User: What is the target, and where does the binder sit on it?

Model: It is a bacterial protein of the histidine phosphatase family. The site is mostly helical, with acidic side chains beside small hydrophobic patches and some neighbouring loops. Every structure and binding effect here is computed, not measured.

User: These are the starting sequences.

Target: MADEQLLSRLLIVRHGESVAMAEGVVGGPKGCRGLTELGRVQAAALHDRFAAGGEPEVHIVYSSPLPRAHETTEIVLPALGAGSTRGNLDIHLHDDLEEMRLGPADGMTWEAAREHFGFIQPMDQPYTPVLEGGESRAGFRHRVAQALNDIAAAHPAKTVFLGCHGGISSAAMAMAFGIPPSHRGVGVVTAVTAITELELLEFNGRRLWQVRRFNDAAHLAAVESA

Binder: SLVGRLPMLLAMLDNVEEDAKADLKKAKKDGDEEGIEDAKKRLKEIKEFKEKAEEDPDAITSEDIKKMFDIVIKYAYKAYKRKKKKKAEEEE

In silico complex, binder last:
């Protein structure tokens, strides 16, 4: 449309398979031990996808500081940018891109954490922390929506790569579609290293998020065939 | 900045060093001279990078980091292929 203007493009990337996932551990700052070797192979396939061309040129790189996301971003980084910026872009660590925070459950097995804390169902009580010291579903979604809008506003007309988590991708989809924290019956699931691409557009004096693609993990075909 | 990337890269390299030491041990056991030299080369490169990063993190260049990530990726593929082959053999 003639009145449509791209304000920013976000490439939201879920990290590769993590040690915490493989061991069934809550992967906050204490529990996260980075990627498994399969996770590094998955991240390398994503790197090769960017290196081959056909993806948008990335101008800015953010990452969650959690090791699994940061490690994924570092592996992809040499293929990001163009010309003199190729492989030389800075990684902006951003605390608000962290996965949902579970506070004192960090580093425990999920089984032990559920036993010790007695998790609530987030959809039933979206404004209550899922456990004492953790985040609520609503609080997490607000944190993510605020971070994504701030990042997009900071980089007009740019493509931003965000090394993130599955929860960030699902919160982004909820933001884009206006899905309230109390809504039931809709789940959003992504593959490791999958790309979810959102565009912030200005259209008739209003800003809106457009989902260009969701859960694009085509590069993982190379991992399966290896 | 390049300095901000060092903690994560150094942690990745710890894992790669363990894999390279295992490769060296296996190559010595098998009498694989090419494998011995390759593993020794990788261990030396990682050690030199770690020492440079410890002495003067600001001296680390993009080229230094790129070389280390190339090593990390190579060893991740080796480890994955080895595990995938072992699983296939056990299931048959």
């Amino acid at each position: 449309m003639a009145d449509e203007q791209l304000l920013s493009r976000l490439l939201i990337v879920r990290h590769g398979e993590s040690v915490a996932m493989a061991e069934g551990v809550v992967g906050g700052p204490k529990g996260c031990r980075g990627l498994t070797e399969l996770g590094r192979v998955q991240a390398a396939a994503l790197h090769d996808r960017f290196a081959a061309g056909g993806e948008p040129e990335v101008h800015i790189v953010y990452s969650s500081p959690l090791p699994r996301a940061h490690e994924t971003t570092e592996i992809v980084l040499p293929a990001l940018g163009a010309g003199s910026t190729r492989g030389n872009l800075d990684i902006h660590l951003h605390d608000d891109l962290e996965e949902m925070r579970l506070g004192p459950a960090d580093g425990m097995t999920w089984e032990a954490a559920r036993e010790h804390f007695g998790f609530i169902q987030p959809m039933d009580q979206p404004y209550t922390p899922v456990l004492e010291g953790g985040e609520s579903r609503a609080g997490f979604r607000h944190r993510v929506a605020q971070a994504l809008n701030d990042i997009a506003a900071a980089h007009p007309a740019k493509t931003v790569f965000l090394g993130c988590h599955g929860g960030i991708s699902s919160a982004a989809m909820a933001m884009a579609f206006g899905i309230p924290p109390s809504h039931r019956g809709v789940g959003v699931v992504t593959a490791v290293t999958a790309i979810t691409e959102l565009e912030l557009l200005e259209f008739n004096g209003r800003r809106l998020w457009q989902v260009r693609r969701f859960n694009d993990a085509a590069h993982l075909a190379a991992v399966e065939s290896a | 900045s390049l300095v901000g990337r060092l903690p994560m890269l150094l942690a990745m390299l710890d894992n790669v060093e363990e894999d390279a030491k295992a490769d060296l041990k296996k190559a010595k056991k098998d009498g694989d001279e090419e494998g011995i030299e390759d593993a020794k080369k990788r261990l030396k490169e990682i050690k030199e990078f770690k020492e440079k990063a410890e002495e003067d993190p600001d001296a680390i260049t993009s080229e230094d980091i790129k070389k280390m990530f190339d090593i990390v990726i190579k060893y991740a593929y080796k480890a994955y292929k080895r595990k995938k082959k072992k699983k296939a053999e056990e299931e048959e």

Each variant makes swaps in the best binder so far, the parent. What happens with Met12 to Tyr plus Lys84 to Asn?

Model: Met12 lies against target Glu71, and Lys84 hydrogen-bonds to the backbone of target Glu224 and Ala226. The pair is predicted to be very damaging. No reliable binding arrangement emerges, and either swap could be responsible.

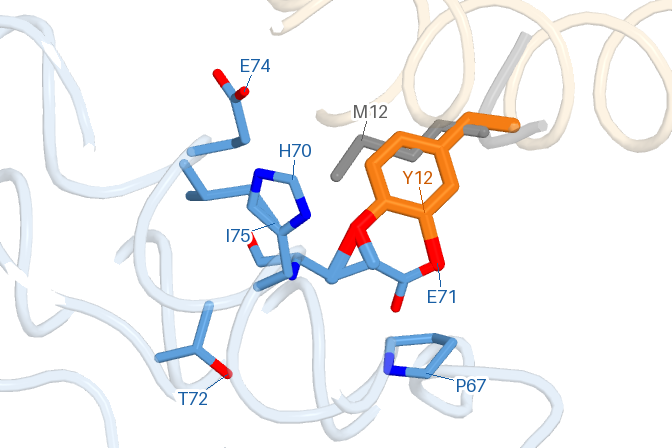
Met12 to Tyr near target Glu71 and Glu74, with the old side chain gray, the new one orange and target residues blue. Here and below, any dashes link polar atoms that lie close in one sampled model; the text counts only contacts that most of the models share.

User: And Met8 to Phe with Ile73 to Leu?

Model: Met8, on helix 1, touches target His70, Glu71 and Glu74; Ile73, on helix 3, touches target Ala44 and Ile75. Predicted affinity decreases sharply, and the model cannot place the binder with confidence. Both swaps stay hydrophobic, so shape may be the problem.

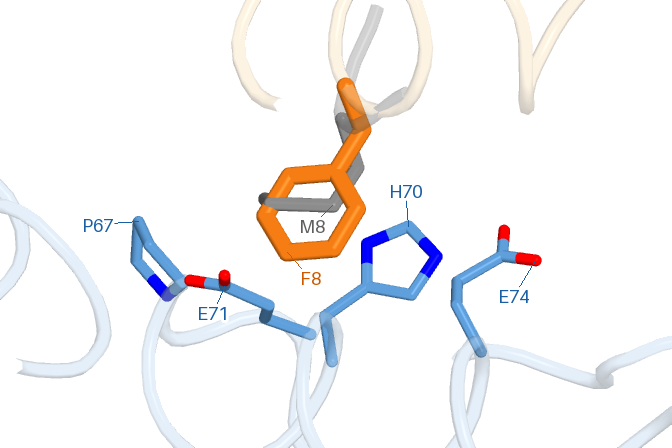
Met8 to Phe beside target His70, Glu71 and Glu74.

User: What about Tyr80 to Leu?

Model: Tyr80, on helix 3, rests on target Leu38, Val41 and Val223, hydrogen-bonding to the Val223 backbone. The swap is predicted to be advantageous, and this variant becomes the parent. Leu80 meets target Glu37, Leu38 and Val41. A compact hydrophobic side chain seems to suit this patch well enough to make up for the lost hydrogen bond.

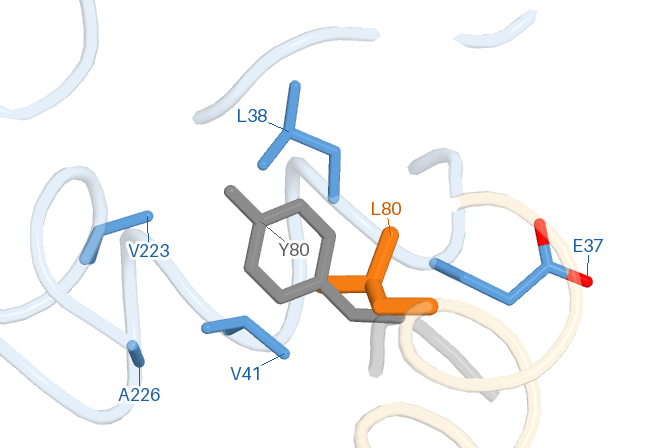
Tyr80 to Leu among target Glu37, Leu38, Val41 and Val223.

User: Arg5 to Met together with Phe69 to His?

Model: Arg5 forms a salt bridge with target Glu74, while Phe69 leans on target Glu74 and Ile75. By the model, this variant is far less likely to bind, and its placement is uncertain. Removing a positive charge beside an acidic surface is a plausible cause, though neither swap is isolated.

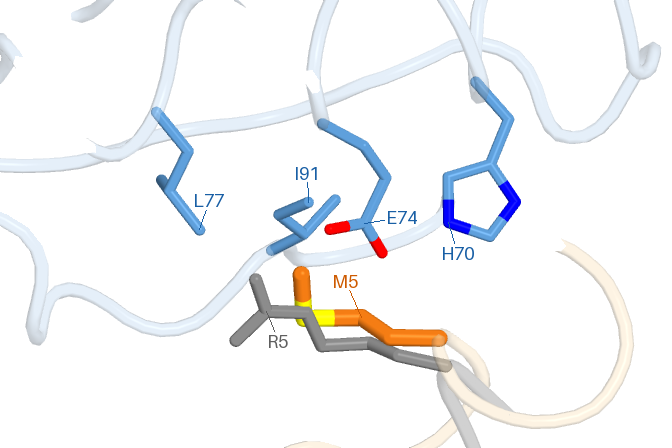
Arg5 to Met near target His70 and Glu74, overlaid on the parent's pose.

User: How does Ile73 to Glu fare?

Model: In this parent, Ile73 contacts target Arg40, Ala44 and Ile75. Predicted affinity decreases steeply, with no dependable docking. Despite the nearby arginine, a carboxylate probably sits poorly against the two nonpolar residues.

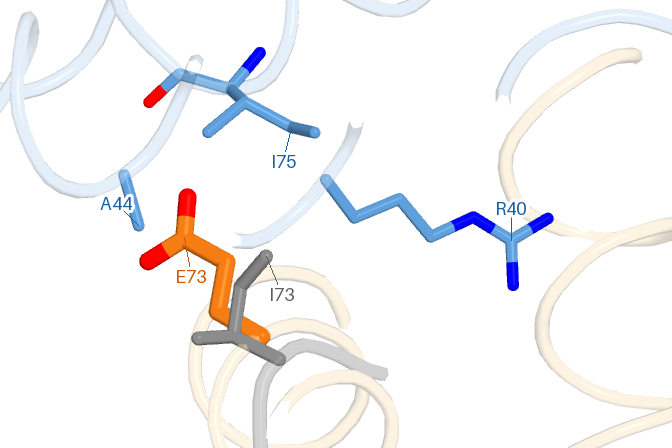
Ile73 to Glu by target Arg40, Ala44 and Ile75, overlaid on the parent's pose.

User: And Tyr77 to Gln?

Model: Tyr77, also on helix 3, covers target Val41. The swap is predicted to be highly damaging and leaves the binder without a settled position. Glutamine may give up the ring's packing without offering a strong interaction in return.

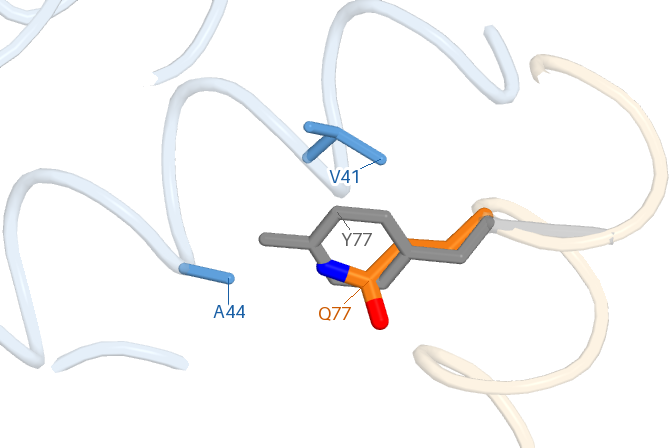
Tyr77 to Gln near target Val41 and Ala44, overlaid on the parent's pose.

User: What does Ala76 to Asn do?

Model: Ala76 sits against target Glu37 and Arg40. The model makes this variant much less likely to bind and finds no convincing complex. There may be little room for a larger side chain, and asparagine is also less favorable in a helix.

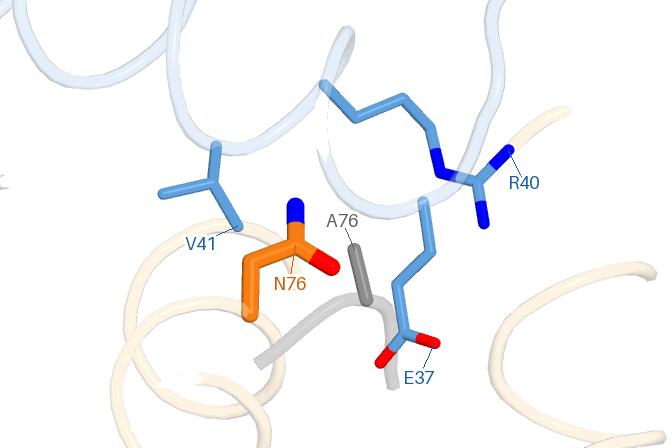
Ala76 to Asn beside target Glu37, Arg40 and Val41.

User: What about Ile73 to Ala?

Model: Ile73 still touches target Arg40, Ala44 and Ile75. A large decrease in predicted affinity follows, again without a trustworthy pose. Taken with the glutamate result, this suggests the position needs hydrophobic bulk.

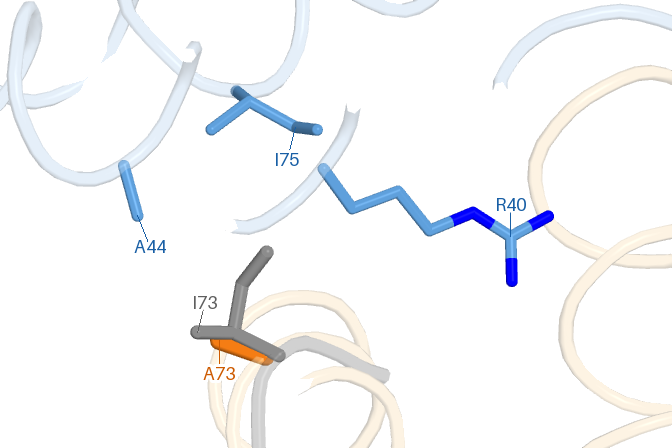
Ile73 to Ala by target Arg40, Ala44 and Ile75, overlaid on the parent's pose.

User: Phe69 to His with Asp70 to Lys?

Model: Phe69 lies on target Glu74 and Ile75; binder Asp70 has no lasting target contact. Predicted affinity increases greatly, making this the parent. His69 hydrogen-bonds to the side chain and backbone of target Glu74 and touches target Pro78. Binder Arg5 gains a salt bridge to target Asp90 and packing against target His70 and Ile91, although some packing on target Glu74 and Ala44 goes.

Lys70 makes no steady contact, but its charge may suit the acidic surface, so the credit cannot be divided. His69's presence here does point toward Arg5 to Met as the earlier culprit.

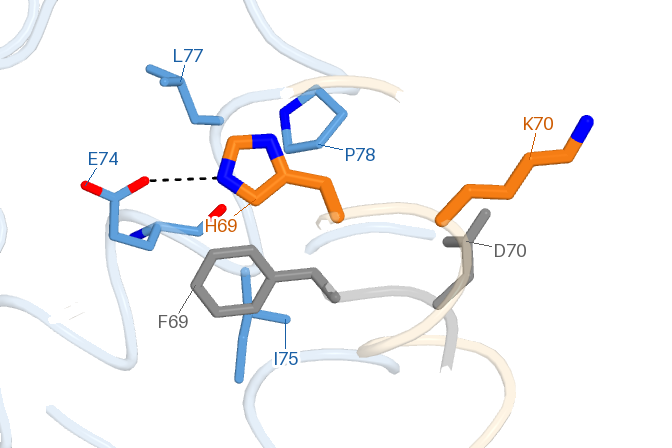
Phe69 to His and Asp70 to Lys, with target Glu74, Ile75 and Pro78.

User: And Asp23 to Asn plus Lys50 to Arg?

Model: These sit on helices 1 and 2, and neither consistently touches the target. The pair is predicted to be strongly damaging. The new residues make no steady contact either, yet binder Arg5 loses target His70 and Asp90, and binder Lys66 loses its hydrogen bond to target Asn88. The contacts do not explain why.

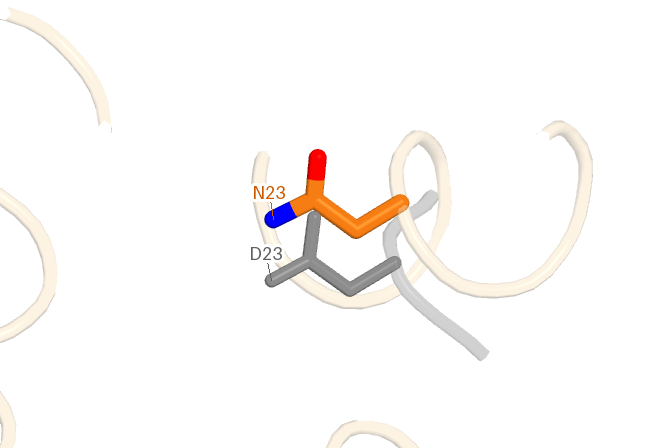
Asp23 to Asn, with no target residue close enough to draw.

User: What happens with Met12 to His?

Model: Met12, on helix 1, now lies across target Glu71 and Glu74. Binding becomes far less likely, by the model, and no pose is well supported. Methionine's flexible, nonpolar chain probably fits along these side chains better than a rigid polar ring.

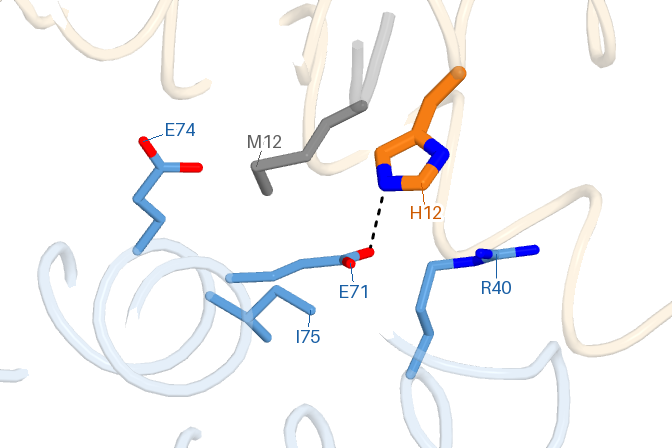
Met12 to His near target Arg40, Glu71, Glu74 and Ile75.

User: Tyr77 to Arg along with Lys86 to Arg?

Model: In the current parent, Tyr77 contacts target Ala44 and Asp48, hydrogen-bonding to the former's backbone and the latter's side chain. Lys86 has no stable partner. The pair is predicted to be highly advantageous and is carried forward.

Arg77 forms a salt bridge with target Asp48, while Arg86 only grazes target Glu37. Binder Lys83 gains contact with target Leu38 and a hydrogen bond to the target's Ala226 backbone, and binder Lys87 gains one to its Ser225 backbone. The salt bridge, which glutamine could not make, is a likely contributor, but neither swap appears alone.

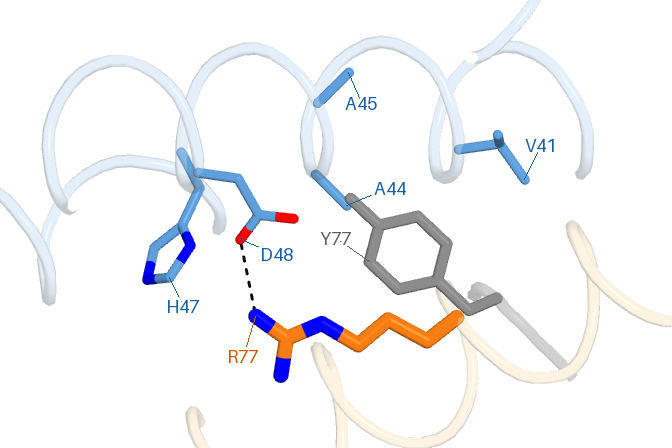
Tyr77 to Arg near target Ala44, His47 and Asp48.

User: How about Leu9 to Val with Met12 to His?

Model: Leu9 touches target Glu74, and Met12 spans target Glu71, Glu74 and Ile75. Predicted affinity decreases markedly. Val9 no longer holds a target contact, and His12 keeps only Glu71. Binder Ser1 and Arg5 both lose target Asp90, and Arg5 loses target Ile91, suggesting that helix 1 loosens.

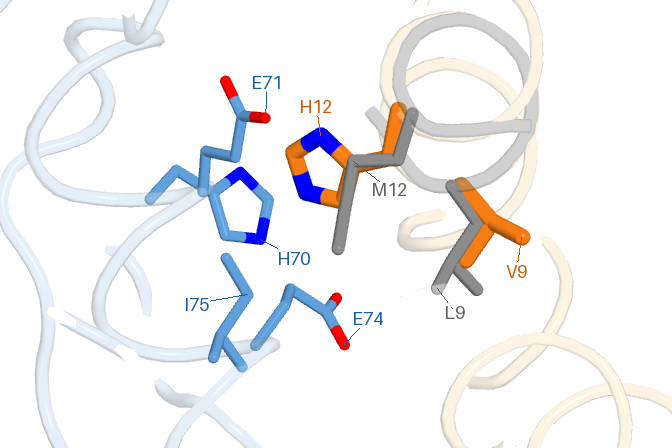
Leu9 to Val and Met12 to His, with target Glu71, Glu74 and Ile75.

User: And Met12 to His with His69 to Tyr?

Model: Met12 has those same partners, while His69 hydrogen-bonds to target Glu74 and touches target Pro78. This variant is much less likely to bind, by the model. His12 hydrogen-bonds to target Arg40 and Glu71. Tyr69 lies on target Glu71, Glu74 and Ile75, keeping a hydrogen bond to Glu74's side chain but not its backbone. The links to target Asp90 and Ile91 disappear again, perhaps outweighing the new contacts.

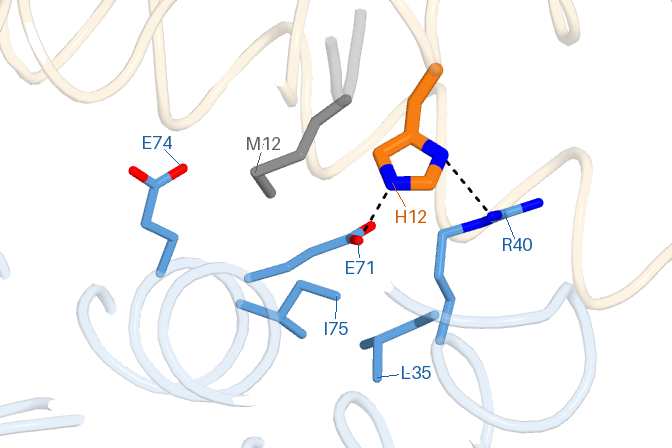
Met12 to His among target Arg40, Glu71, Glu74 and Ile75.

User: Met12 to His plus Lys66 to Ala?

Model: Met12 rests on target Glu71, Glu74 and Ile75, and Lys66 hydrogen-bonds to target Asn88. The combination is predicted to be severely damaging. The binder shifts, with His12 hydrogen-bonding to target Arg40 and Glu71 and Ala66 touching target Pro78. Some packing is gained elsewhere, but the bonds to target Asp90 go. Since His12 alone is already costly in an earlier parent, Lys66's own value stays unclear.

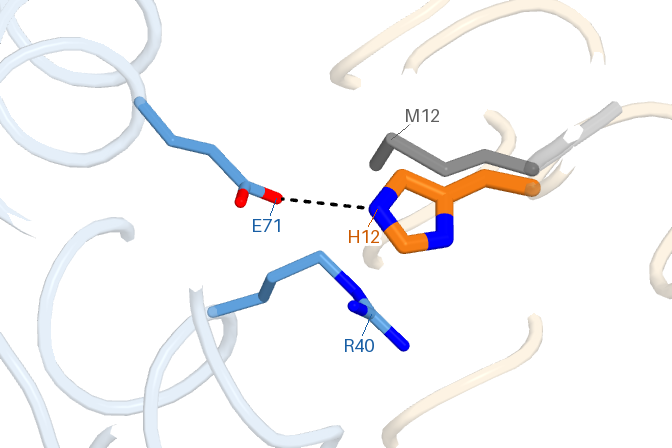
Met12 to His near target Arg40 and Glu71, with the parent overlaid on the variant's pose.

User: What about Met12 to His and Asp23 to Asn?

Model: Met12 covers the same target patch, and Asp23 has no persistent contact. Predicted affinity decreases by a wide margin. His12 again bonds to target Arg40 and Glu71, while Asn23 stays unengaged. The binder moves, and its Ser1, Arg5 and Leu9 lose target Asp90, Ile91 and Glu74, respectively. Histidine's hydrogen bonds seem a poor trade for methionine's packing.

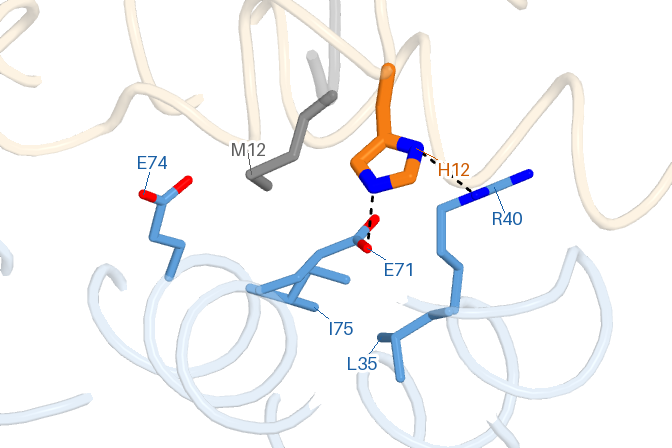
Met12 to His beside target Arg40, Glu71, Glu74 and Ile75.

User: And Ala79 to Glu with Leu80 to Val?

Model: Ala79 touches target Glu37, and Leu80 touches target Val41. The variant is less likely to bind, by the model. Glu79 brings a negative charge close to Glu37, and Val80 contacts target Glu37 and Leu38 in place of Val41. The binder shifts, its Arg5 trading target His70, Asp90 and Ile91 for Glu74, Leu77 and the Gly87 backbone. Repulsion, valine's shorter reach or both could be responsible.

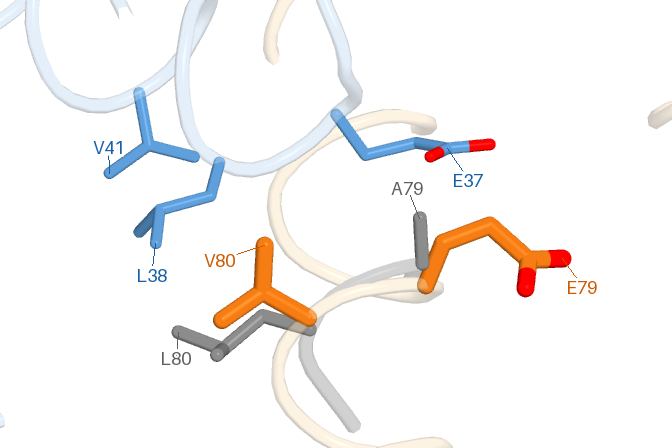
Ala79 to Glu and Leu80 to Val by target Glu37, Leu38 and Val41, with the parent overlaid on the variant's pose.

User: Which design comes out best overall?

Model: The one carrying Phe69 to His, Asp70 to Lys, Tyr77 to Arg, Tyr80 to Leu and Lys86 to Arg. Its interface is confidently modelled, and its predicted affinity is far above the start's.

Final binder: SLVGRLPMLLAMLDNVEEDAKADLKKAKKDGDEEGIEDAKKRLKEIKEFKEKAEEDPDAITSEDIKKMHKIVIKYARKALKRKKKRKAEEEE

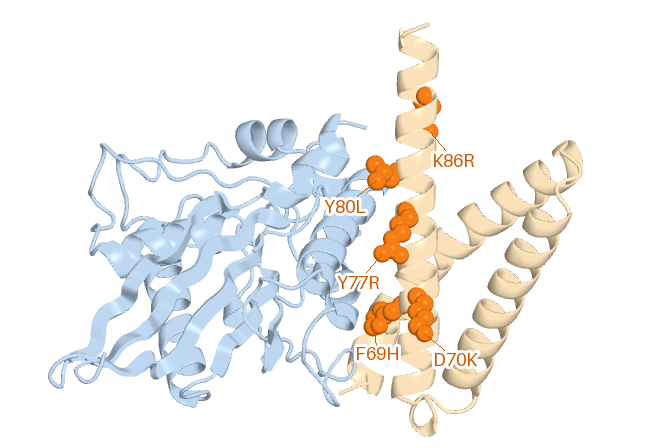
The whole final complex, with the target pale blue, the binder pale orange and side chains that differ from the start as orange spheres.

User: What does this target want from a binder?

Model: The predictions favor positive charges and hydrogen-bond donors facing its acidic residues. Binder Arg5 pairs with target Glu74 and Asp90, His69 with Glu74, Arg77 with Asp48, and Arg82 with Glu37, while Lys83 and Lys87 hold the backbone at the target's C-terminus. Several of these roles rest on contacts or paired swaps only.

They also favor well-fitted nonpolar side chains on the binder: flexible methionine at 12, supported by Met8 and Leu9, isoleucine at 73, small alanine at 76, and leucine at 80 against target Val41.

They argue against histidine at 12 despite its hydrogen bonds, a small or acidic residue at 73, asparagine at 76, glutamine at 77 and, less certainly, a negative charge at 79 beside target Glu37.